A proline sits at the start of a short helical turn on the Toprim domain of RecR, a DNA recombination protein from Gloeothece citriformis. Around its ring lie a glycine-rich loop and a helix bearing both greasy and acidic side chains. This patch is the target for a 113-residue nanobody.

Target sequence: QTLCVVADSRDVIALEKTREYQGKYHVLGGVISPMDGIGPEQLNISPLVRRVSQHQIKEVILAISPSVEGETTTLYVGQLLKPFTKVTRIAFGLP

Starting nanobody: EVQLVESGGGVVQPGGSLRLSCVASRISSPLLLMAWYRQTPGNQRDWLATILLSGRTKYADSVKGRFTVSRDNAKNTVYLQMNSLRPEDTALYYCRDFLNGYWGQGTLVTVSS

Structure prediction before any mutation:
């Protein structure tokens, strides 16, 4: 199955309005940010890795904004998920 | 464990420039996110700039346009070029491996006439 990862629950609403995605979502609760002091341990990244490793997830779509923080988060999460599933990214959540 | 060593600090007149270096050693994997901070006595460390392994950067408003962060991945080194220095830039400057939580010891920059 397919899982779409977003930074914020509002992104779920936005993506649902497009009607271009019918799968399930995982909400991280933010992005990695040195400016704001937000490290990976403060986000729902470990639960994501467990979810993907324990289920038959064939693809994870990373739909995180392309800011520096979003890029950091995308690369970090992508590296963690690579052993378990196919990882793709889209530029979602642009201001 | 990662060791980070800052250098290049010193005394400079207002309007001057300095280039700081941060050399990483004892690394087993690429340092995805490096950041520069500074600290004045009695205050918390303030974030100044971020640089990704790819070279993408972000700056605090207080230094944007005056400071430039760069990296040389072959040398495991991150740089902070500081131009148009002001007395309020006087601080102890740190680099940080943000994702792993490691800090350097700092290098002192003093801007005074």
């Amino acid at each position: 199955q397919t899982l779409c990862v977003v930074a914020d629950s509002r992104d779920v609403i936005a993506l649902e309005k497009t009607r271009e995605y019918q799968g399930k979502y995982h909400v991280l609760g933010g992005v990695i940010s040195p400016m704001d002091g937000i490290g990976p341990e403060q986000l729902n990244i470990s639960p994501l890795v467990r979810r993907v490793s324990q289920h038959q997830i064939k693809e994870v779509i990373l739909a995180i904004s392309p800011s520096v923080e979003g890029e950091t988060t995308t690369l970090y999460v992508g590296q963690l998920l690579k052993p378990f599933t196919k990882v793709t990214r889209i530029a979602f959540g642009l201001p | 464990e990662v060791q980070l060593v800052e250098s290049g600090g010193g005394v400079v007149q207002p309007g001057g420039s300095l280039r700081l270096s941060c050399v990483a050693s004892r690394i087993s994997s690429p340092l995805l996110l490096m950041a520069w901070y500074r600290q004045t006595p009695g205050n918390q460390r303030d974030w100044l700039a971020t640089i990704l392994l790819s070279g993408r950067t972000k700056y605090a408003d207080s230094v944007k346009g005056r400071f430039t962060v760069s990296r040389d991945n072959a040398k495991n080194t991150v740089y902070l070029q500081m131009n148009s220095l002001r007395p309020e830039d006087t601080a102890l400057y740190y680099c940080r491996d943000f994702l792993n939580g490691y800090w350097g010891q700092g290098t002192l920059v003093t801007v005074s006439s």

Every structure and binding effect here is computed, not measured. Numbering runs sequentially along each chain rather than following an antibody scheme. Mutations are always in the nanobody, and each mutant is built on and compared with the template, the best design up to that point.

## Histidine in CDR1

What does L32H do? It is predicted to weaken binding. The nanobody's Leu32 rests against the target's Tyr76, while histidine gives that up for a hydrogen bond to the target's Gln79. An exposed hydrogen bond competes with water and may not repay the lost hydrophobic contact.

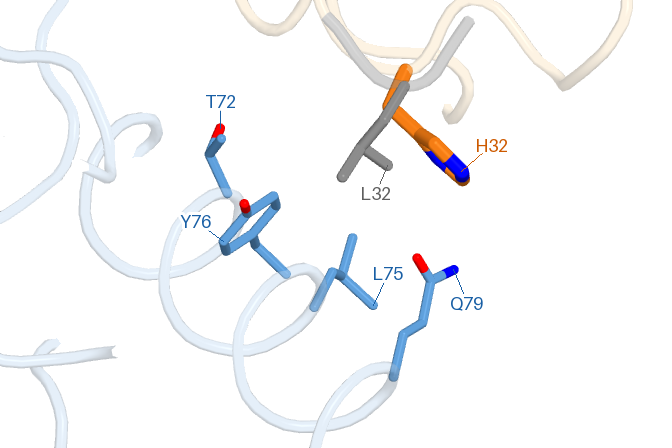
L32H near target Tyr76 and Gln79, with the old side chain gray, the new one orange and target residues blue. Dashes in these pictures mark polar contacts in a single prediction; a bond that most other predictions lack is treated as absent in the text.

## Lysine in CDR2

How does L52K fare? Predicted binding weakens sharply, and the nanobody cannot be placed reliably. Its Leu52 lies against the target's Val68 and Glu71. Lysine might seem a partner for the glutamate, but a long, charged chain probably fits poorly beside the valine.

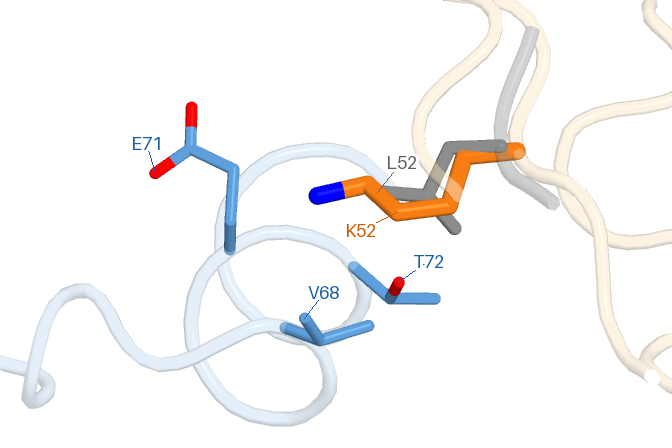
L52K beside target Val68, Glu71 and Thr72.

## Three conservative swaps

What about L52I, T57S and F98Y together? They are predicted to strengthen binding, and this mutant becomes the template. Ile52 keeps leucine's contacts, and position 57 still only grazes the target's Val68. In CDR3, Tyr98 covers much the same stretch as phenylalanine, from the target's Ile32 to Gly39, and adds a hydrogen bond to the Ile38 backbone. This comparison cannot divide the credit.

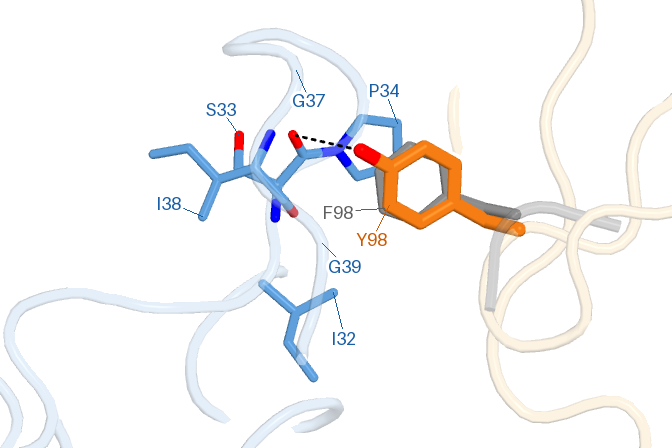
F98Y against the target's Ile32 to Gly39 segment.

## A leucine and two asparagines

Can the interface take A35L, S54N and R56N? Modelled binding is far weaker, with no dependable arrangement. In the template, Ser54 hydrogen-bonds to the target's Glu71, while Arg56 forms a salt bridge with it and bonds to the Pro66 backbone. Asparagine lacks arginine's charge and reach. Leucine may also crowd the target's Pro34, which the nanobody's Ala35 just brushes.

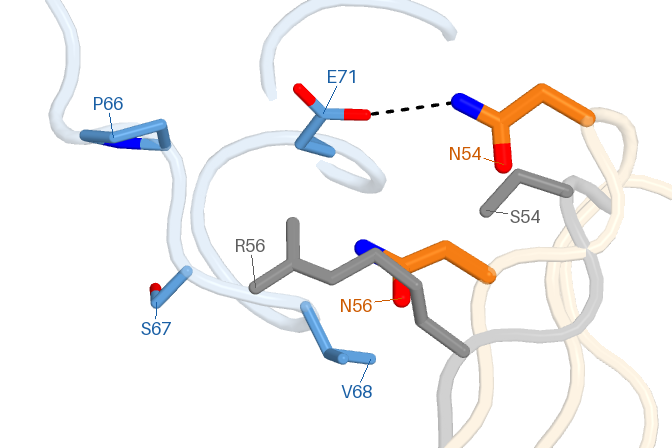
R56N and S54N near target Pro66, Val68 and Glu71.

## Histidine with valine

What happens when L32H joins Y98V? The pair is predicted to weaken binding greatly, leaving the complex uncertain. Histidine was already unfavorable in the starting design, and valine is probably too short to replace the ring spread across the target's Pro34 and neighboring loop.

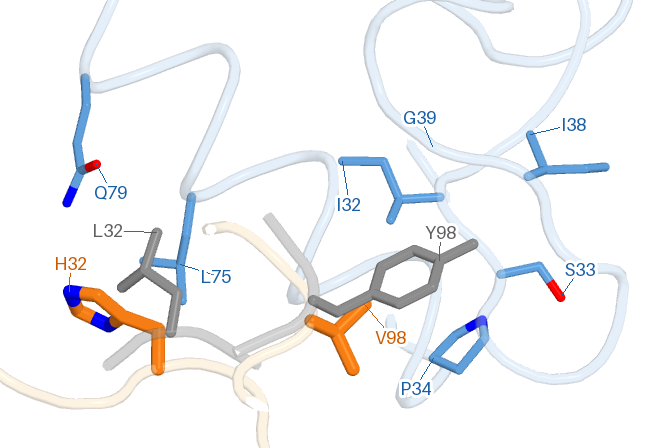
Y98V and L32H with target Pro34, Ile38, Leu75 and Gln79.

## An isomer at 52

Does I52L, a return to the original residue, matter? Yes, it is predicted to weaken binding substantially. Leucine still meets the target's Val68 and Glu71 and also reaches Thr72, but the nanobody's Leu32 loses the target's Tyr76. The isomers branch differently, so leucine may prop the nanobody at a poorer angle. The isoleucine evidently matters in this template.

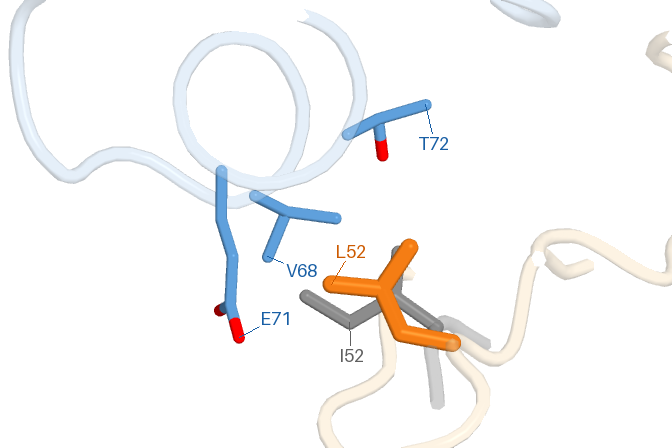
I52L beside target Val68, Glu71 and Thr72.

## Tyrosine, proline and arginine

How do A35Y, T50P and S54R work out? Computed binding is much weaker, and no trustworthy complex emerges. The nanobody's Ala35 and Thr50 both border the target's Pro34. Tyrosine could crowd it, proline could distort the nanobody's strand, and arginine may not reproduce serine's short hydrogen bond to the target's Glu71. Any of these could be responsible.

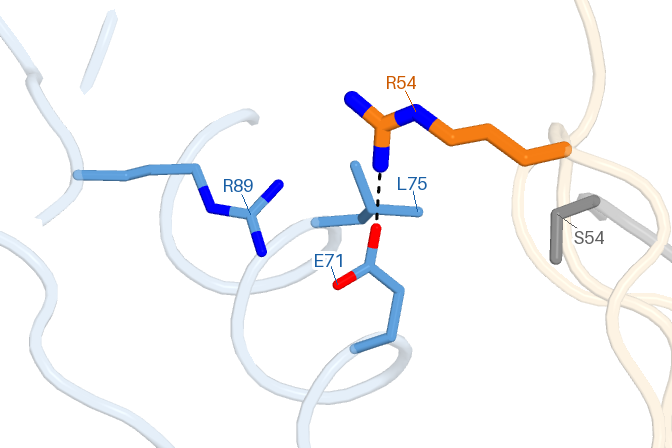
S54R with target Glu71, Leu75 and Arg89.

## Alanine at 52

What follows from trimming the side chain with I52A? The mutation is predicted to strengthen binding and joins the template. Alanine still touches the target's Val68 and Glu71, and its neighbors gain contacts: Thr50 with Val68, Leu53 with Leu75, and the Ser54 backbone through a hydrogen bond to Glu71. Less bulk seems to let CDR2 settle closer to the helix.

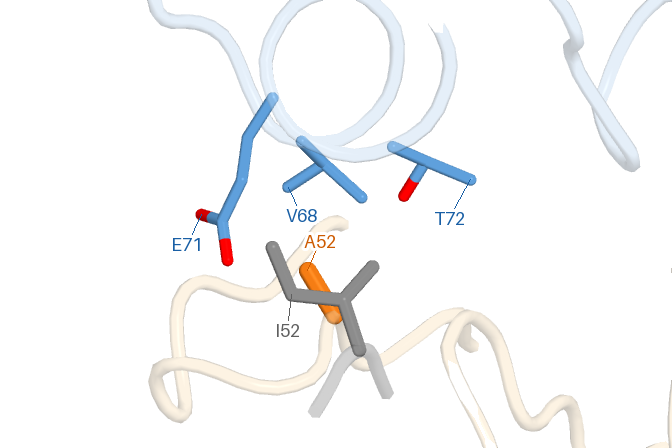
I52A beside target Val68, Glu71 and Thr72.

## Tryptophan at 58

Can K58W stand in for the lysine? It is predicted to weaken binding severely, and the nanobody's placement becomes unclear. Lys58 in CDR2 lies along the target's Glu69 and forms a salt bridge with it. Tryptophan removes the positive charge and adds a rigid ring, and either could explain the loss.

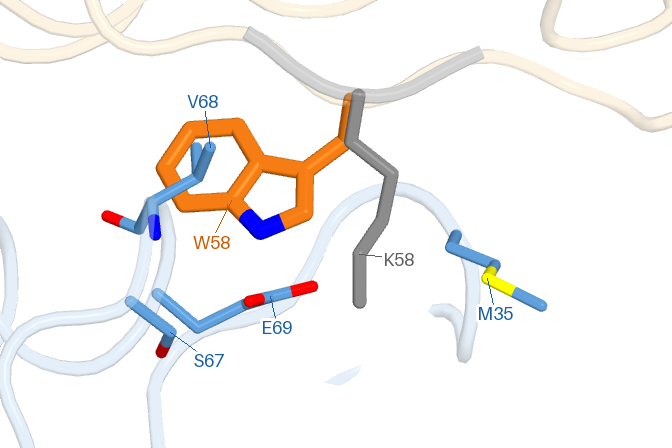
K58W overlaid on the template's pose, near target Met35, Val68 and Glu69.

## Leucine at 98

Is Y98L a workable exchange? Predicted binding falls steeply. Tyr98 spans the target's Ile32, Ser33, Pro34 and Ile38, hydrogen-bonding to the Ser33 and Ile38 backbones, whereas leucine meets only Pro34 and Met35. The nanobody's Trp47 and Thr50 also lose Pro34, suggesting that the ring helps seat the surrounding surface.

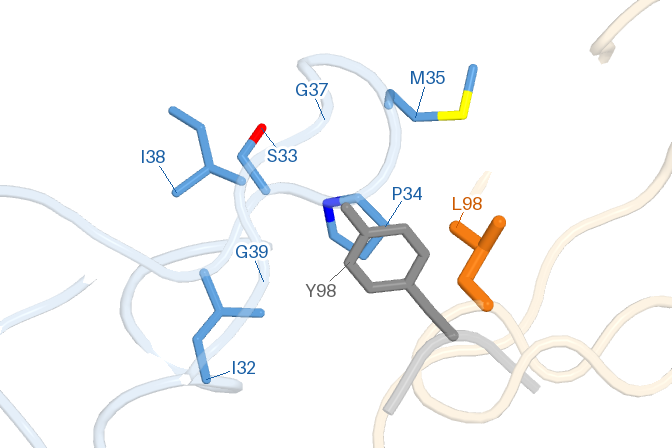
Y98L with target Ser33, Pro34, Met35 and Ile38.

## Shifting the CDR3 ring

What if Y98N and L99Y move the tyrosine along by one? Binding is predicted to weaken drastically, with no convincing fit. Asparagine is unlikely to cover the loop as Tyr98 does, and the new tyrosine may be too large where Leu99 nestles among the target's Ile32, Pro40 and Tyr76.

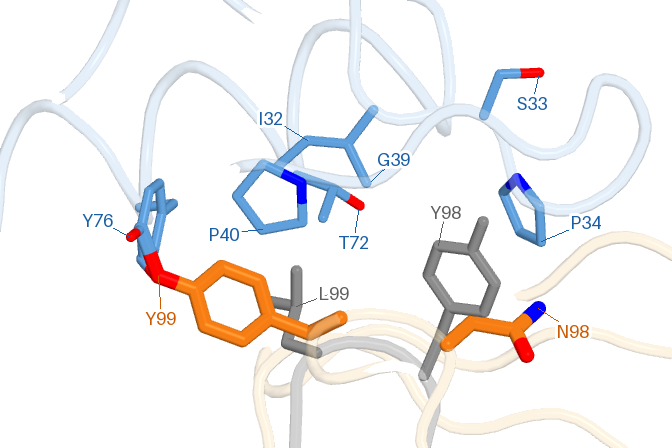
L99Y and Y98N near target Ile32, Pro34, Pro40 and Tyr76.

## Glutamine at 98

How does Y98Q compare with the template? It is predicted to weaken binding. Glutamine keeps only the target's Pro34 and, though polar, makes neither backbone hydrogen bond. The nanobody's Trp47 and Thr50 again lose Pro34, while its Lys58 picks up Val68. The contacts do not clearly explain why glutamine costs less than leucine.

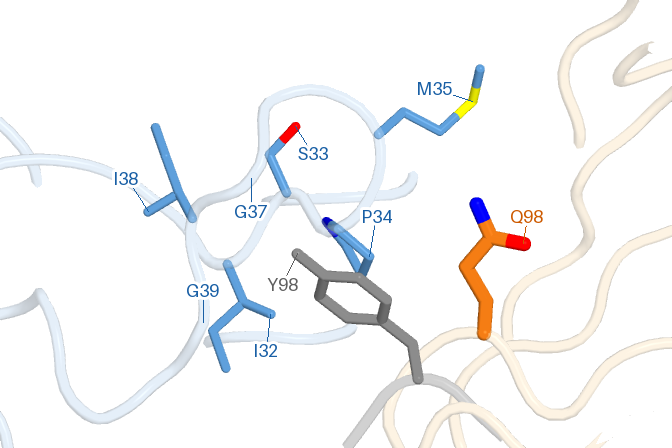
Y98Q with target Ser33, Pro34 and Ile38.

## Two hydrophobic swaps

What do L33M and L99I bring? Together they are predicted to strengthen binding, and both enter the template. Met33 in CDR1 keeps the target's Pro34 and Thr72 and extends to Val68, although Thr50 and Arg56 lose that valine. Ile99 trades the target's Pro40 for Thr72 while holding Ile32 and Tyr76. The pair may fill the space between loop and helix better, but neither mutation is tested alone.

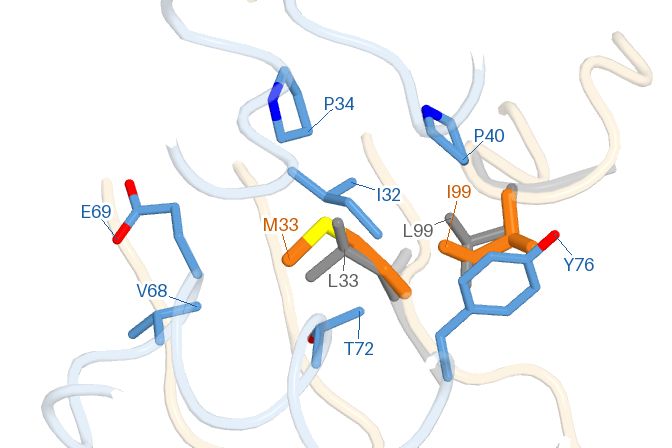
L33M and L99I among target Ile32, Pro34, Val68, Thr72 and Tyr76.

## Isoleucine with glutamine

Where do L32I and R56Q lead? They are predicted to weaken binding considerably. The nanobody's new Ile32 keeps the target's Leu75 and Tyr76 and adds Thr72. Gln56, however, only skims the surface, losing the salt bridge to Glu71 and the hydrogen bond to Pro66. That makes R56Q the likelier cause, though it is not isolated.

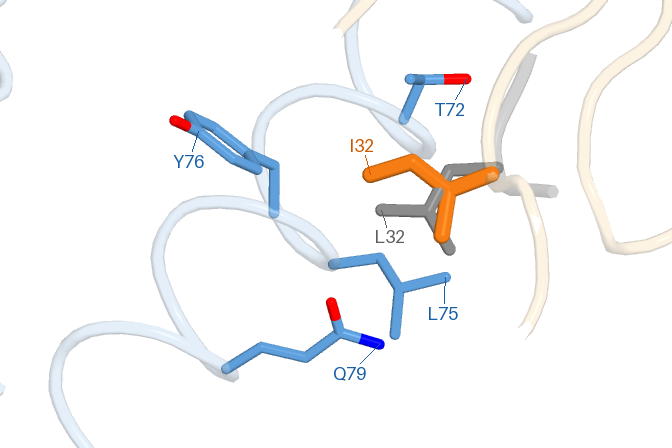
L32I with target Thr72, Leu75, Tyr76 and Gln79.

## Larger rings around the proline

What comes of T50Y, L53I and Y98W? Modelled binding weakens. Tyr50 reaches beyond the target's Pro34 to Met35, Val68 and Glu69, hydrogen-bonding to the glutamate. But Ile53 has only a faint hold on Leu75, Trp98 loses the target's Ile32 and the Ser33 hydrogen bond, and Trp47 leaves Pro34. The new contacts seem not to cover those losses.

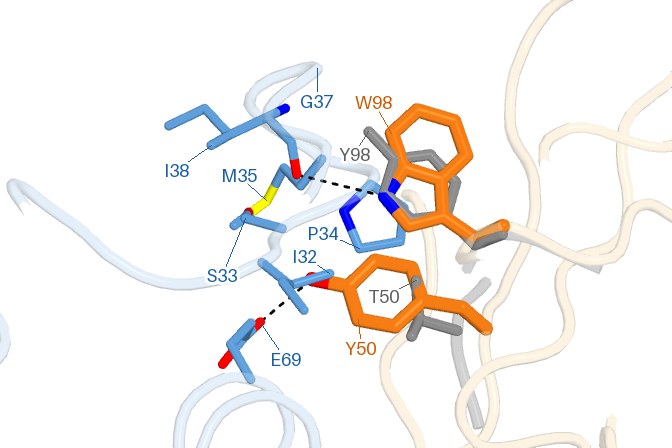
Y98W and T50Y near target Pro34, Met35, Ile38 and Glu69.

## Lysine with glycine

How do T50K and S57G affect the complex? Predicted binding is far weaker, and the docking is unresolved. Lysine puts a charge where Thr50 meets the target's nonpolar Pro34. Ser57 hardly contacts the target, but glycine could loosen CDR2, so the blame is uncertain.

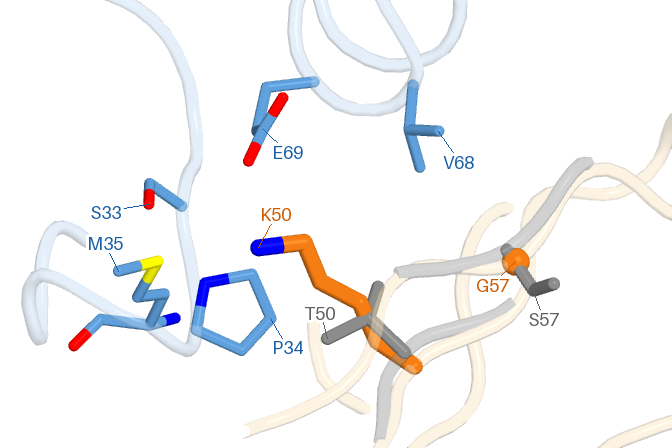
T50K and S57G overlaid on the template's pose, near target Pro34, Val68 and Glu69.

## Phenylalanine at 98

What does removing the hydroxyl with Y98F do? Predicted binding is essentially unchanged, and the template keeps tyrosine. Phenylalanine loses the hydrogen bonds to the target's backbone but covers the same residues plus Gly37. Elsewhere, Arg56 regains Val68, while Leu53 loses Leu75 and Ser54 its backbone bond to Glu71. The ring appears to matter more than the hydroxyl.

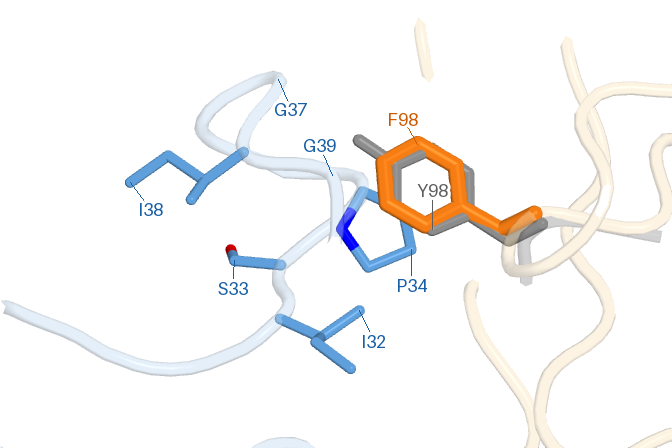
Y98F against the target's Ile32 to Gly39 segment.

## What this target wants

The best design carries L33M, L52A, T57S, F98Y and L99I. It is predicted to bind far more strongly than the starting nanobody, with a confidently modelled interface.

Final nanobody: EVQLVESGGGVVQPGGSLRLSCVASRISSPLLMMAWYRQTPGNQRDWLATIALSGRSKYADSVKGRFTVSRDNAKNTVYLQMNSLRPEDTALYYCRDYINGYWGQGTLVTVSS

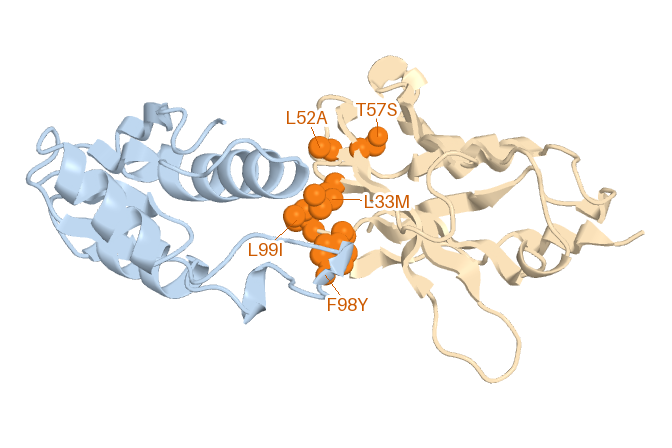
The final complex, with the target pale blue, the nanobody pale orange and side chains that differ from the start as orange spheres.

The predictions favor tyrosine or phenylalanine at nanobody position 98, lying across the target's Pro34 and the loop beside it. The nanobody's Met33, Ala35, Trp47 and Thr50 complete the enclosure of that proline. Leu32, Leu53 and Ile99 supply hydrophobic side chains for the helix face at the target's Thr72, Leu75 and Tyr76.

Along CDR2, they favor a small residue at 52 and partners for the target's glutamates: Ser54 and Arg56 for Glu71, and Lys58 for Glu69.

They argue against nonaromatic residues at 98, leucine or lysine at 52, histidine at 32, and giving up either salt bridge. Larger residues at 35 and 50 also look risky, though those mutations, like the ones at 56, appear only in combinations.